# Side-chain replacements at a nanobody interface with Cas6

An arginine projects from a strand of the CRISPR-associated endoribonuclease Cas6, the target here, and meets both an aspartate and a phenylalanine of the starting nanobody. Nothing is assayed: all structures and effects on binding are computed.

Target sequence: MRFSVTYDVTGPAELPIDYRAGFVSLIKTALDKARSATSQSIDTAPLSFAIRFDRRPIIKDKKIIIGSNVRLYVSSASLMLGTLLYNSLLSIKEFPIYDTQIANPLVSHIKEEQLKRDCVIFATLSPIVIRHYQKRDQHVLPNEEGFTESFQNALSEEWALHNGDRLEDYGRISFEILKFKKVVMTHYGGLVLGFTGVLRMDAAPHVLKFFYQAGIGYRRSNGFGFVEVDVQ

Starting binder sequence: EVQLAESGGGLVEPGGSLRLSCAASGRITVNRDMGWGRQAPGKQRELVATIDFFGFTSYVDSVKGRFTISRDNAKNTVYLQMNSLKPEDTAVYYCNAFERIDAFYYTDSWGQGTQVTVSS

Modelled complex:
Amino acid sequence: MRFSVTYDVTGPAELPIDYRAGFVSLIKTALDKARSATSQSIDTAPLSFAIRFDRRPIIKDKKIIIGSNVRLYVSSASLMLGTLLYNSLLSIKEFPIYDTQIANPLVSHIKEEQLKRDCVIFATLSPIVIRHYQKRDQHVLPNEEGFTESFQNALSEEWALHNGDRLEDYGRISFEILKFKKVVMTHYGGLVLGFTGVLRMDAAPHVLKFFYQAGIGYRRSNGFGFVEVDVQ
Amino acid sequence: EVQLAESGGGLVEPGGSLRLSCAASGRITVNRDMGWGRQAPGKQRELVATIDFFGFTSYVDSVKGRFTISRDNAKNTVYLQMNSLKPEDTAVYYCNAFERIDAFYYTDSWGQGTQVTVSS
């Protein structure tokens, strides 16, 4: 299930460069409101999100100057959690994001692409974050040693977390990073390395559908790993 | 680098209509907004209409209700339908591709432009 929420900015039109932490608080608040209908841990929810500002944001004094609107994109591999989150976000009529405020949610469903083939090209809406498979305190980029192993490990861990079995039992999975750009981000006062770009994935259609809906990589519930179909 | 080719400009009387087209190289992607800007003589170029991958549009107030931006993803083509044209709309119209990398970083590409002249 995929949807967007468009908010009005009703406070000062600026955010810190560490802005994702504020939207994590919004998502957590919405999930807490939804929790009465499910026994699953919200911290393990198969979801990702991305944040879009008005065109041409301006960076000044470690802040981003934003426009009058902010759009939140949400994707969930669980229809139940997606529906509950949809309703909870709609019910939150205003919310503080640092020193600004967002209000007047306009929620819209996003049409999901049907993944009928065993090959897809994804484009990132939010950066993908991958931990090194051995040096687990380090992030790894597509042009670095151990990336292929680290990316495979990330897919296997995500699949097992949400599906309870082994990804490898569903056939061969391969991928290629077609292009990428390094992104250095501040998140909760620390540095996070990730990448944006375009990647090809080859797997069974239902496997591709899971990663399309849940997102790819680490920290997906923190606003990372949201992907869209570029080419099928 | 995106290649952008505009067409459809011309001379029209006040109250008339024109439809501009823009063919883009490569696909319209989730990180690429398309748009139209215009530059009147002696003025700075202004962005007048935008459309994103999901079909969300925006307009400057001076063209709201008169101009409509649309796209055909199969043809990698973006359109600007301009109705109720005024002499103030006389400008060179440029196709725009706005590529997002992250919240802080972007690139712009602009076409060569097509002249629109509204005169009585």

Numbering runs sequentially along each chain rather than by an antibody scheme, making that arginine target R71. Each step modifies the baseline, the best design so far, and its replacements are carried forward only where stated.

## CDR1, CDR2 and the target's strands

The binder is first altered by D52L, and its predicted grip on the target is greatly loosened. Binder D52, in CDR2, forms a salt bridge with target R71, whereas the leucine variant cannot be placed reliably on Cas6. Leucine offers neither charge nor side-chain hydrogen bonding, which may leave a polar surface unsatisfied.

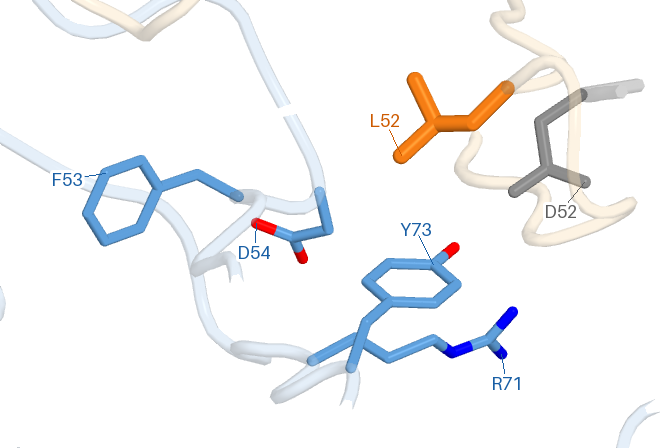
D52L beside target F53, D54, R71 and Y73, with the old side chain gray, the new one orange and target residues blue. Only one of the repeated predictions is pictured each time, with dashes for its possible hydrogen bonds; the description keeps to bonds found in a majority of the models.

The V30R/F54Y variant is predicted to bind better, and it becomes the baseline. In CDR1, V30 rests against target L125 and E228; arginine instead forms a salt bridge with target E113, lies along E228 and D230, and hydrogen-bonds to the V229 backbone. In CDR2, Y54 keeps the ring's contacts with target Y73, I110 and L125 and adds a hydrogen bond to E228. Both replacements appear suited to this acidic patch, though neither is tested alone. The binder also shifts, losing the bridge from its D52 to target R71.

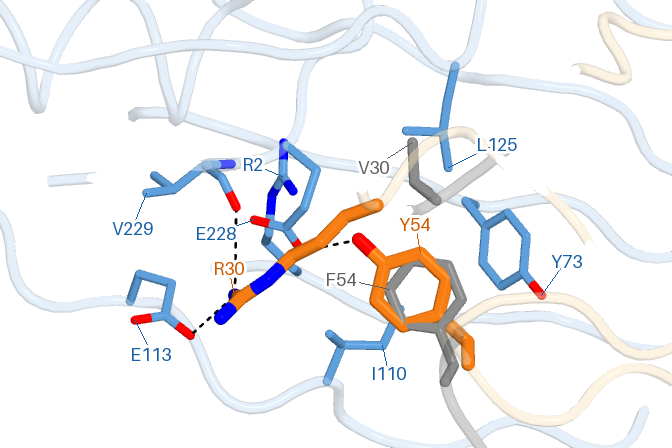
V30R and F54Y with target Y73, I110, E113, L125, E228 and V229.

Predicted affinity for R27N/F56I is compromised. In CDR1, R27 pairs with target D230, while the shorter, neutral asparagine finds no lasting partner. In CDR2, F56 spreads over target R52, F53, D54, N69, V70 and R71, but isoleucine reaches only R71. The binder moves and regains the bridge from its D52 to target R71, which apparently does not offset these losses.

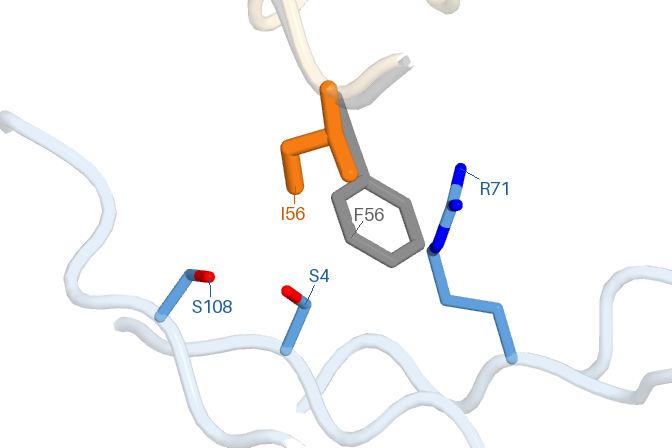
F56I near target S4, R71 and S108, with the old binder superimposed on the new pose.

Set against the baseline, S58G is predicted to outperform it, and is carried forward. S58 in CDR2 leans on target D54, which glycine only grazes. Elsewhere, binder F56 reaches target T6 and framework D61 pairs with target R55, although binder K64 also nears that positive charge and binder Y54 leaves target L125. Removing the side chain may let this edge of the nanobody settle closer to the target loop.

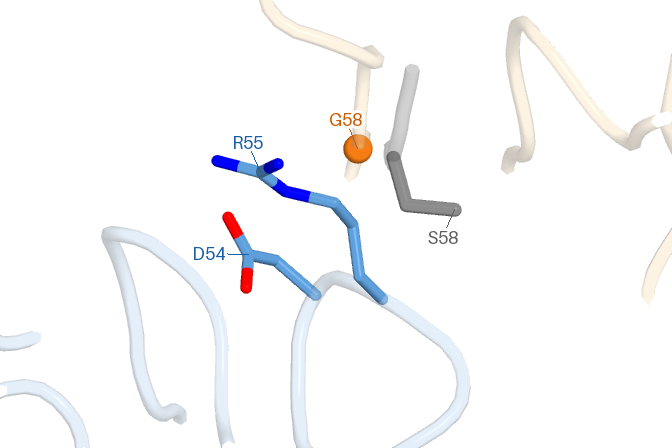
S58G beside target D54 and R55.

R30I is expected to leave binding about unchanged, so the baseline keeps arginine. The salt bridge from this CDR1 position to target E113 gives way to packing against target A123, L125, E228 and D230, with a backbone hydrogen bond to D230. Added packing seems to compensate for the lost charge pair, even though binder N31 also loses its hydrogen bond to the target T124 backbone.

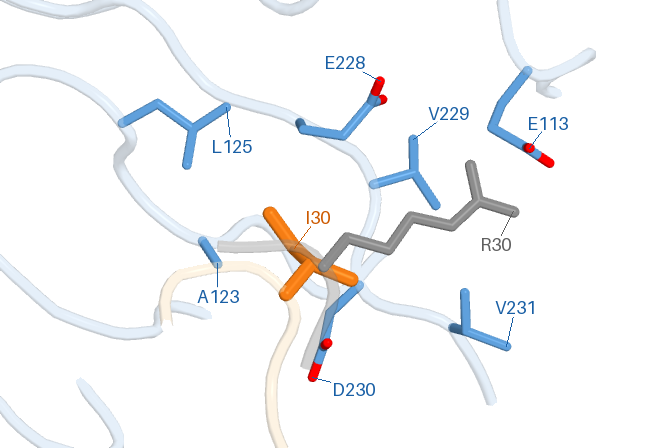
R30I among target E113, A123, L125, E228 and D230.

Altering the binder by F56P/F104L greatly loosens its modelled grip. The broad CDR2 footprint of F56 shrinks to target R71 alone, and the pose shifts. In CDR3, position 104 exchanges target V183 for Y19, P57 and I64. Losing the ring at binder position 56 is a plausible cause, perhaps worsened by proline's backbone constraint, but the two effects are not separated.

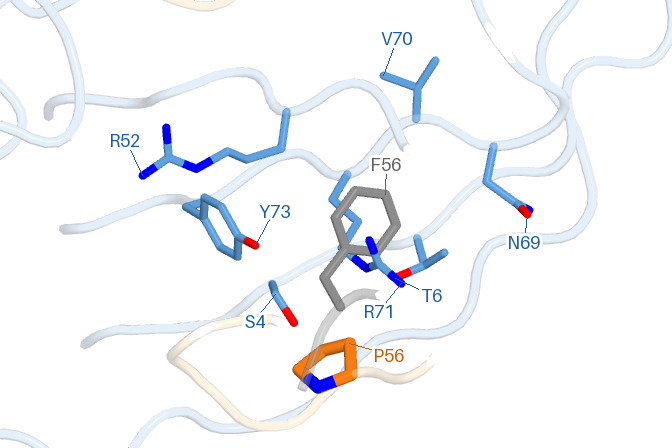
F56P with target T6, R52, N69, V70 and R71.

The F56T variant is predicted to bind far worse. Binder F56 covers the surface around target R52 and R71, and with threonine in its place no dependable complex emerges. This step isolates the position and suggests that a small side chain cannot substitute for a flat aromatic face against these arginines.

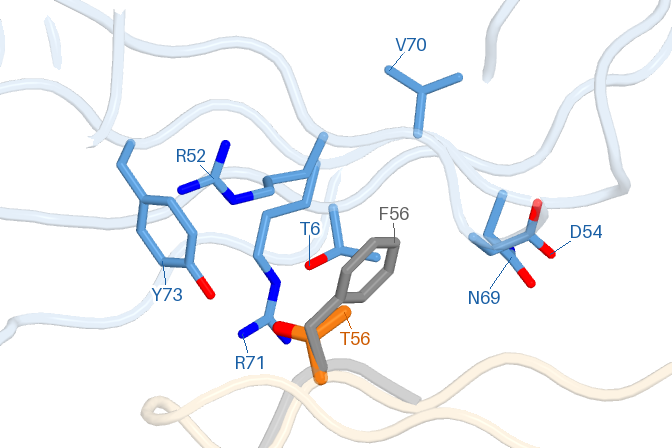
F56T superimposed on the earlier design's pose, near target R52, D54, N69, V70 and R71.

Computed affinity for T29F/Y59F is improved, and both replacements enter the baseline. In CDR1, T29 touches target D230, and phenylalanine extends that contact to the nonpolar V198. Position 59 in CDR2 only brushes target R55 with either ring. Binder L47 and F98 also gain contact with target R56, and binder Y54 returns to target L125. Added hydrophobic packing may explain the gain, but neither replacement can be credited alone.

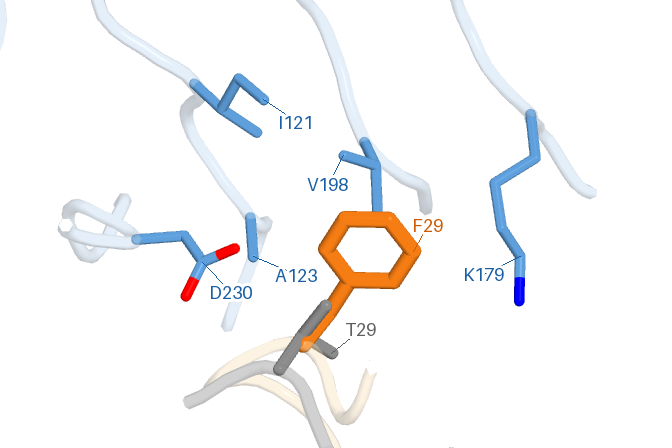
T29F near target I121, A123, K179, V198 and D230.

## CDR3 and the basic surface around target R52 and R56

Against the baseline, R100D is predicted to underperform by a wide margin. R100 in CDR3 lies against target R52 despite their like charges; aspartate forms no salt bridge there and merely skims target V183 and T196. In CDR1, R30 and N31 lose their hydrogen bonds to the target backbone. Arginine's reach and packing may matter more here than its unfavorable charge.

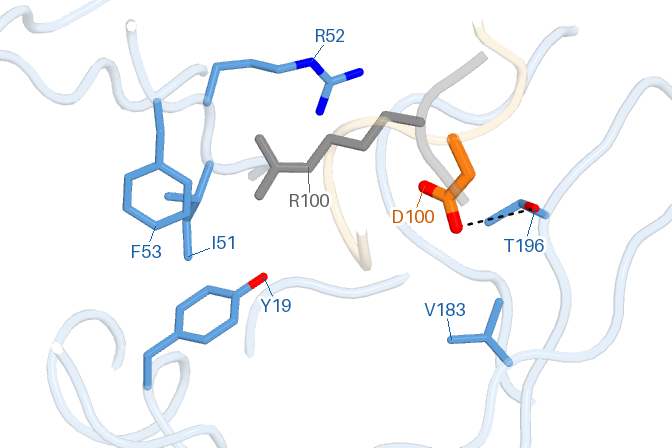
R100D with target Y19, R52, F53, V183 and T196.

F59D/Y106K is expected to weaken binding severely. Position 59 in CDR2 stays marginal, with aspartate just reaching target D54 and R55. In CDR3, Y106 rests on target R56, whereas lysine makes only glancing contact with target R56 and K181. Binder I101 and D102 also lose their packing. Trading a ring for a positive charge beside basic residues is plausibly costly, although F59D may contribute.

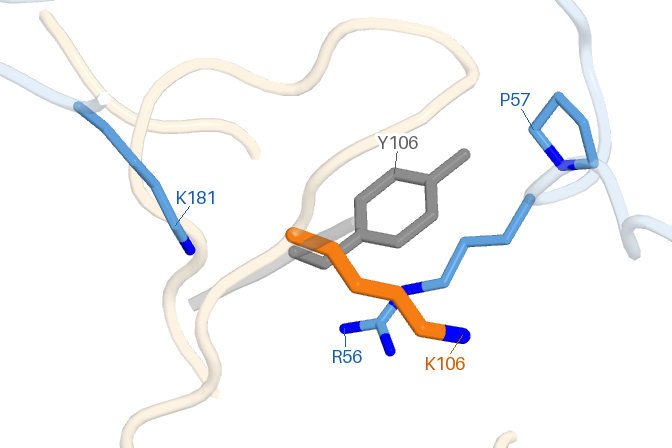
Y106K beside target R56, P57 and K181.

When the binder is altered by Y106P alone, its predicted grip is greatly loosened. Proline scarcely reaches target R56 or K181, while binder R100 comes away from target R52 and binder I101 from target K181. Together with the lysine variant, this suggests that tyrosine both covers target R56 and supports the surrounding CDR3 conformation.

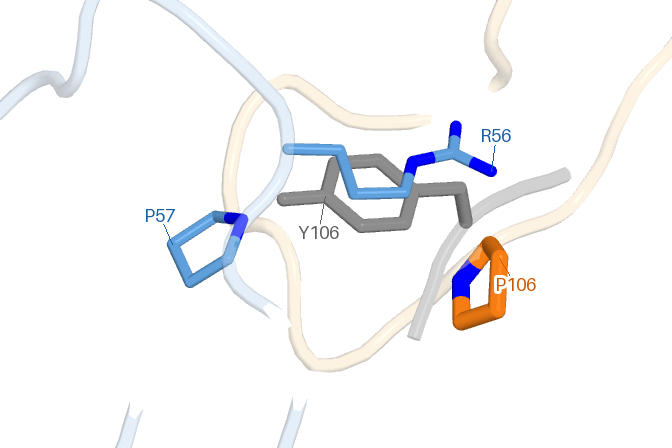
Y106P beside target R56 and P57.

## The patches at target Y73 and R56

The Y54D variant is expected to bind far worse. In CDR2, Y54 spans target Y73, I110, L125 and E228 and hydrogen-bonds to E228. Aspartate gains a salt bridge to target R71 and a hydrogen bond to Y73 but leaves the rest of that patch, and binder R27 loses its bridge to target D230. The new polar contacts apparently cannot repay the lost ring packing.

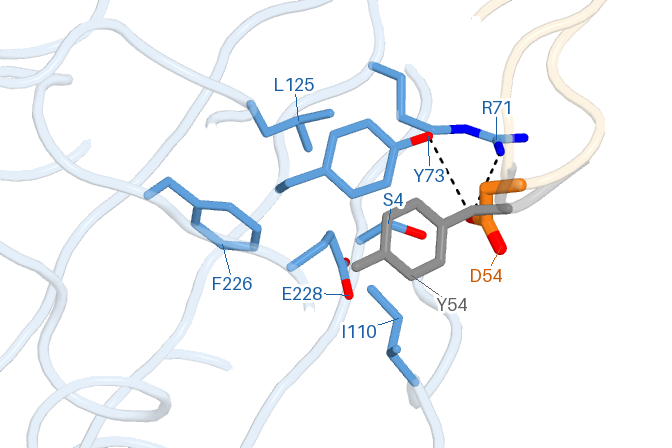
Y54D among target R71, Y73, I110, L125 and E228.

Modelled affinity for R27K/D52N is severely compromised. In the baseline, R27 of CDR1 pairs with target D230, and D52 of CDR2 hydrogen-bonds to target Y73. Both replacements are conservative, yet the variant has no trustworthy placement, so its contacts cannot explain the result. A need for aspartate at binder position 52 would agree with D52L, but R27K may share responsibility.

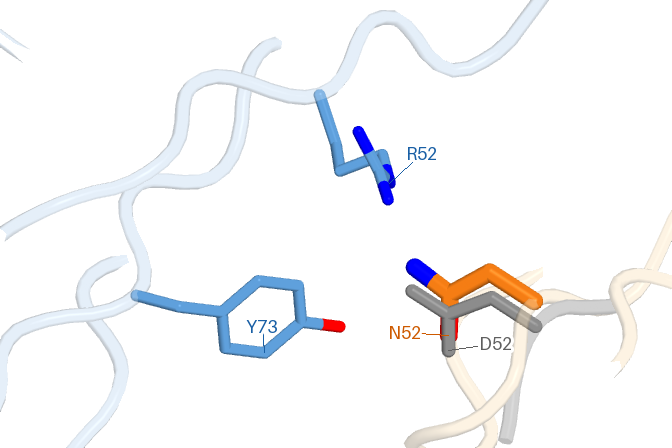
D52N superimposed on the earlier design's pose, beside target R52 and Y73.

Compared with the baseline, Y54K/F98G is predicted to underperform. Lysine in CDR2 keeps contact with target Y73 and forms a salt bridge with E228, but gives up I110 and L125. In CDR3, glycine all but removes the contact of F98 with target R56. Either lost ring could account for the decline.

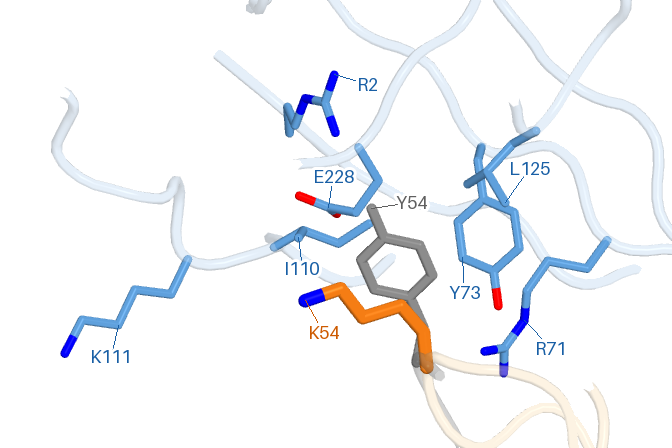
Y54K with target Y73, I110, L125 and E228.

Y54W/D108W is expected to weaken binding sharply. It removes the CDR2 hydroxyl available to target E228 and the CDR3 carboxylate paired with target R56, and no convincing bound arrangement is found. The bulk of tryptophan or the lost polar contacts could be responsible, at either site.

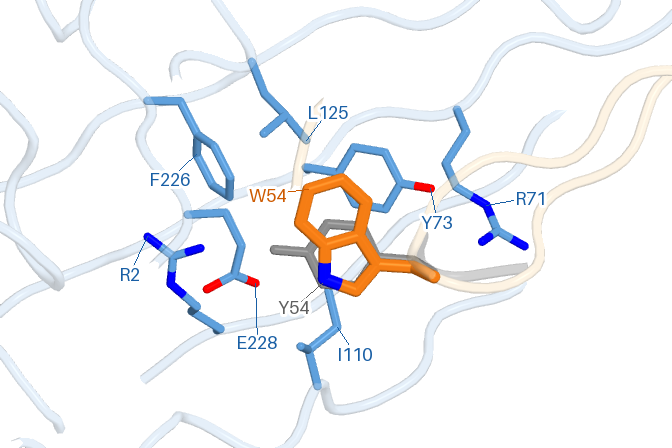
Y54W superimposed on the earlier design's pose, among target Y73, I110, L125 and E228.

The binder is altered by N96W, and its computed grip is greatly loosened. This CDR3 position hardly meets target R56 before or after, so its own contacts explain little. Binder L47 and F98, however, come off target R56, and binder Y54 off target L125, suggesting that the large ring disturbs the binder's packing.

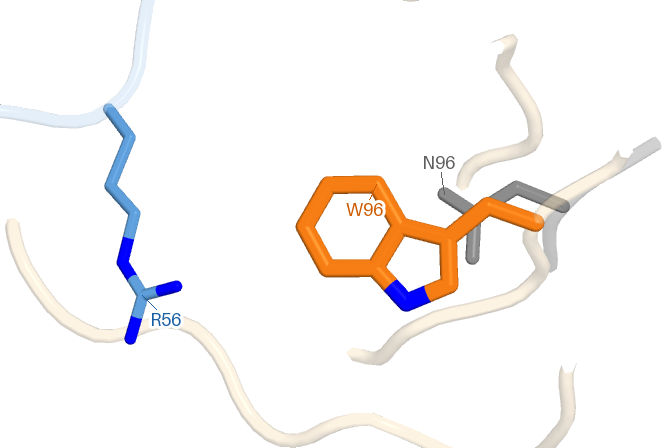
N96W near target R56.

## The whole interface

The best design carries T29F/V30R/F54Y/S58G/Y59F. It is predicted to bind far better than the starting nanobody, and its interface is modelled with confidence.

Final binder sequence: EVQLAESGGGLVEPGGSLRLSCAASGRIFRNRDMGWGRQAPGKQRELVATIDFYGFTGFVDSVKGRFTISRDNAKNTVYLQMNSLKPEDTAVYYCNAFERIDAFYYTDSWGQGTQVTVSS

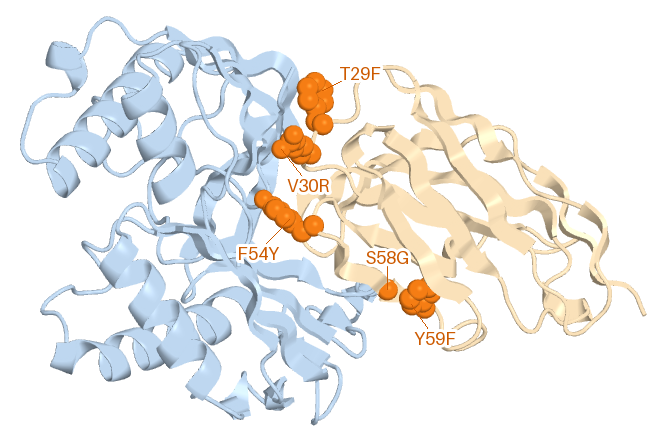
The final complex, with the target pale blue, the binder pale orange and side chains that differ from the start as orange spheres.

The predictions favor aromatic side chains across the binder's face: Y54 on the patch formed by target Y73, I110, L125 and E228, F56 against target R52 and R71, and Y106 on target R56. They also favor aspartate at binder position 52, glycine at 58 and the long arginine at 100. With less direct support, they favor binder F98 and D108 beside target R56, binder F29 on target V198, and binder R27 opposite target D230. Binder position 30 accepts either arginine for charge pairing or isoleucine for packing.

The predictions disfavor trading the central rings for small or charged side chains, even when a salt bridge results, as well as reversing the charge at binder position 100 or crowding position 96 with tryptophan.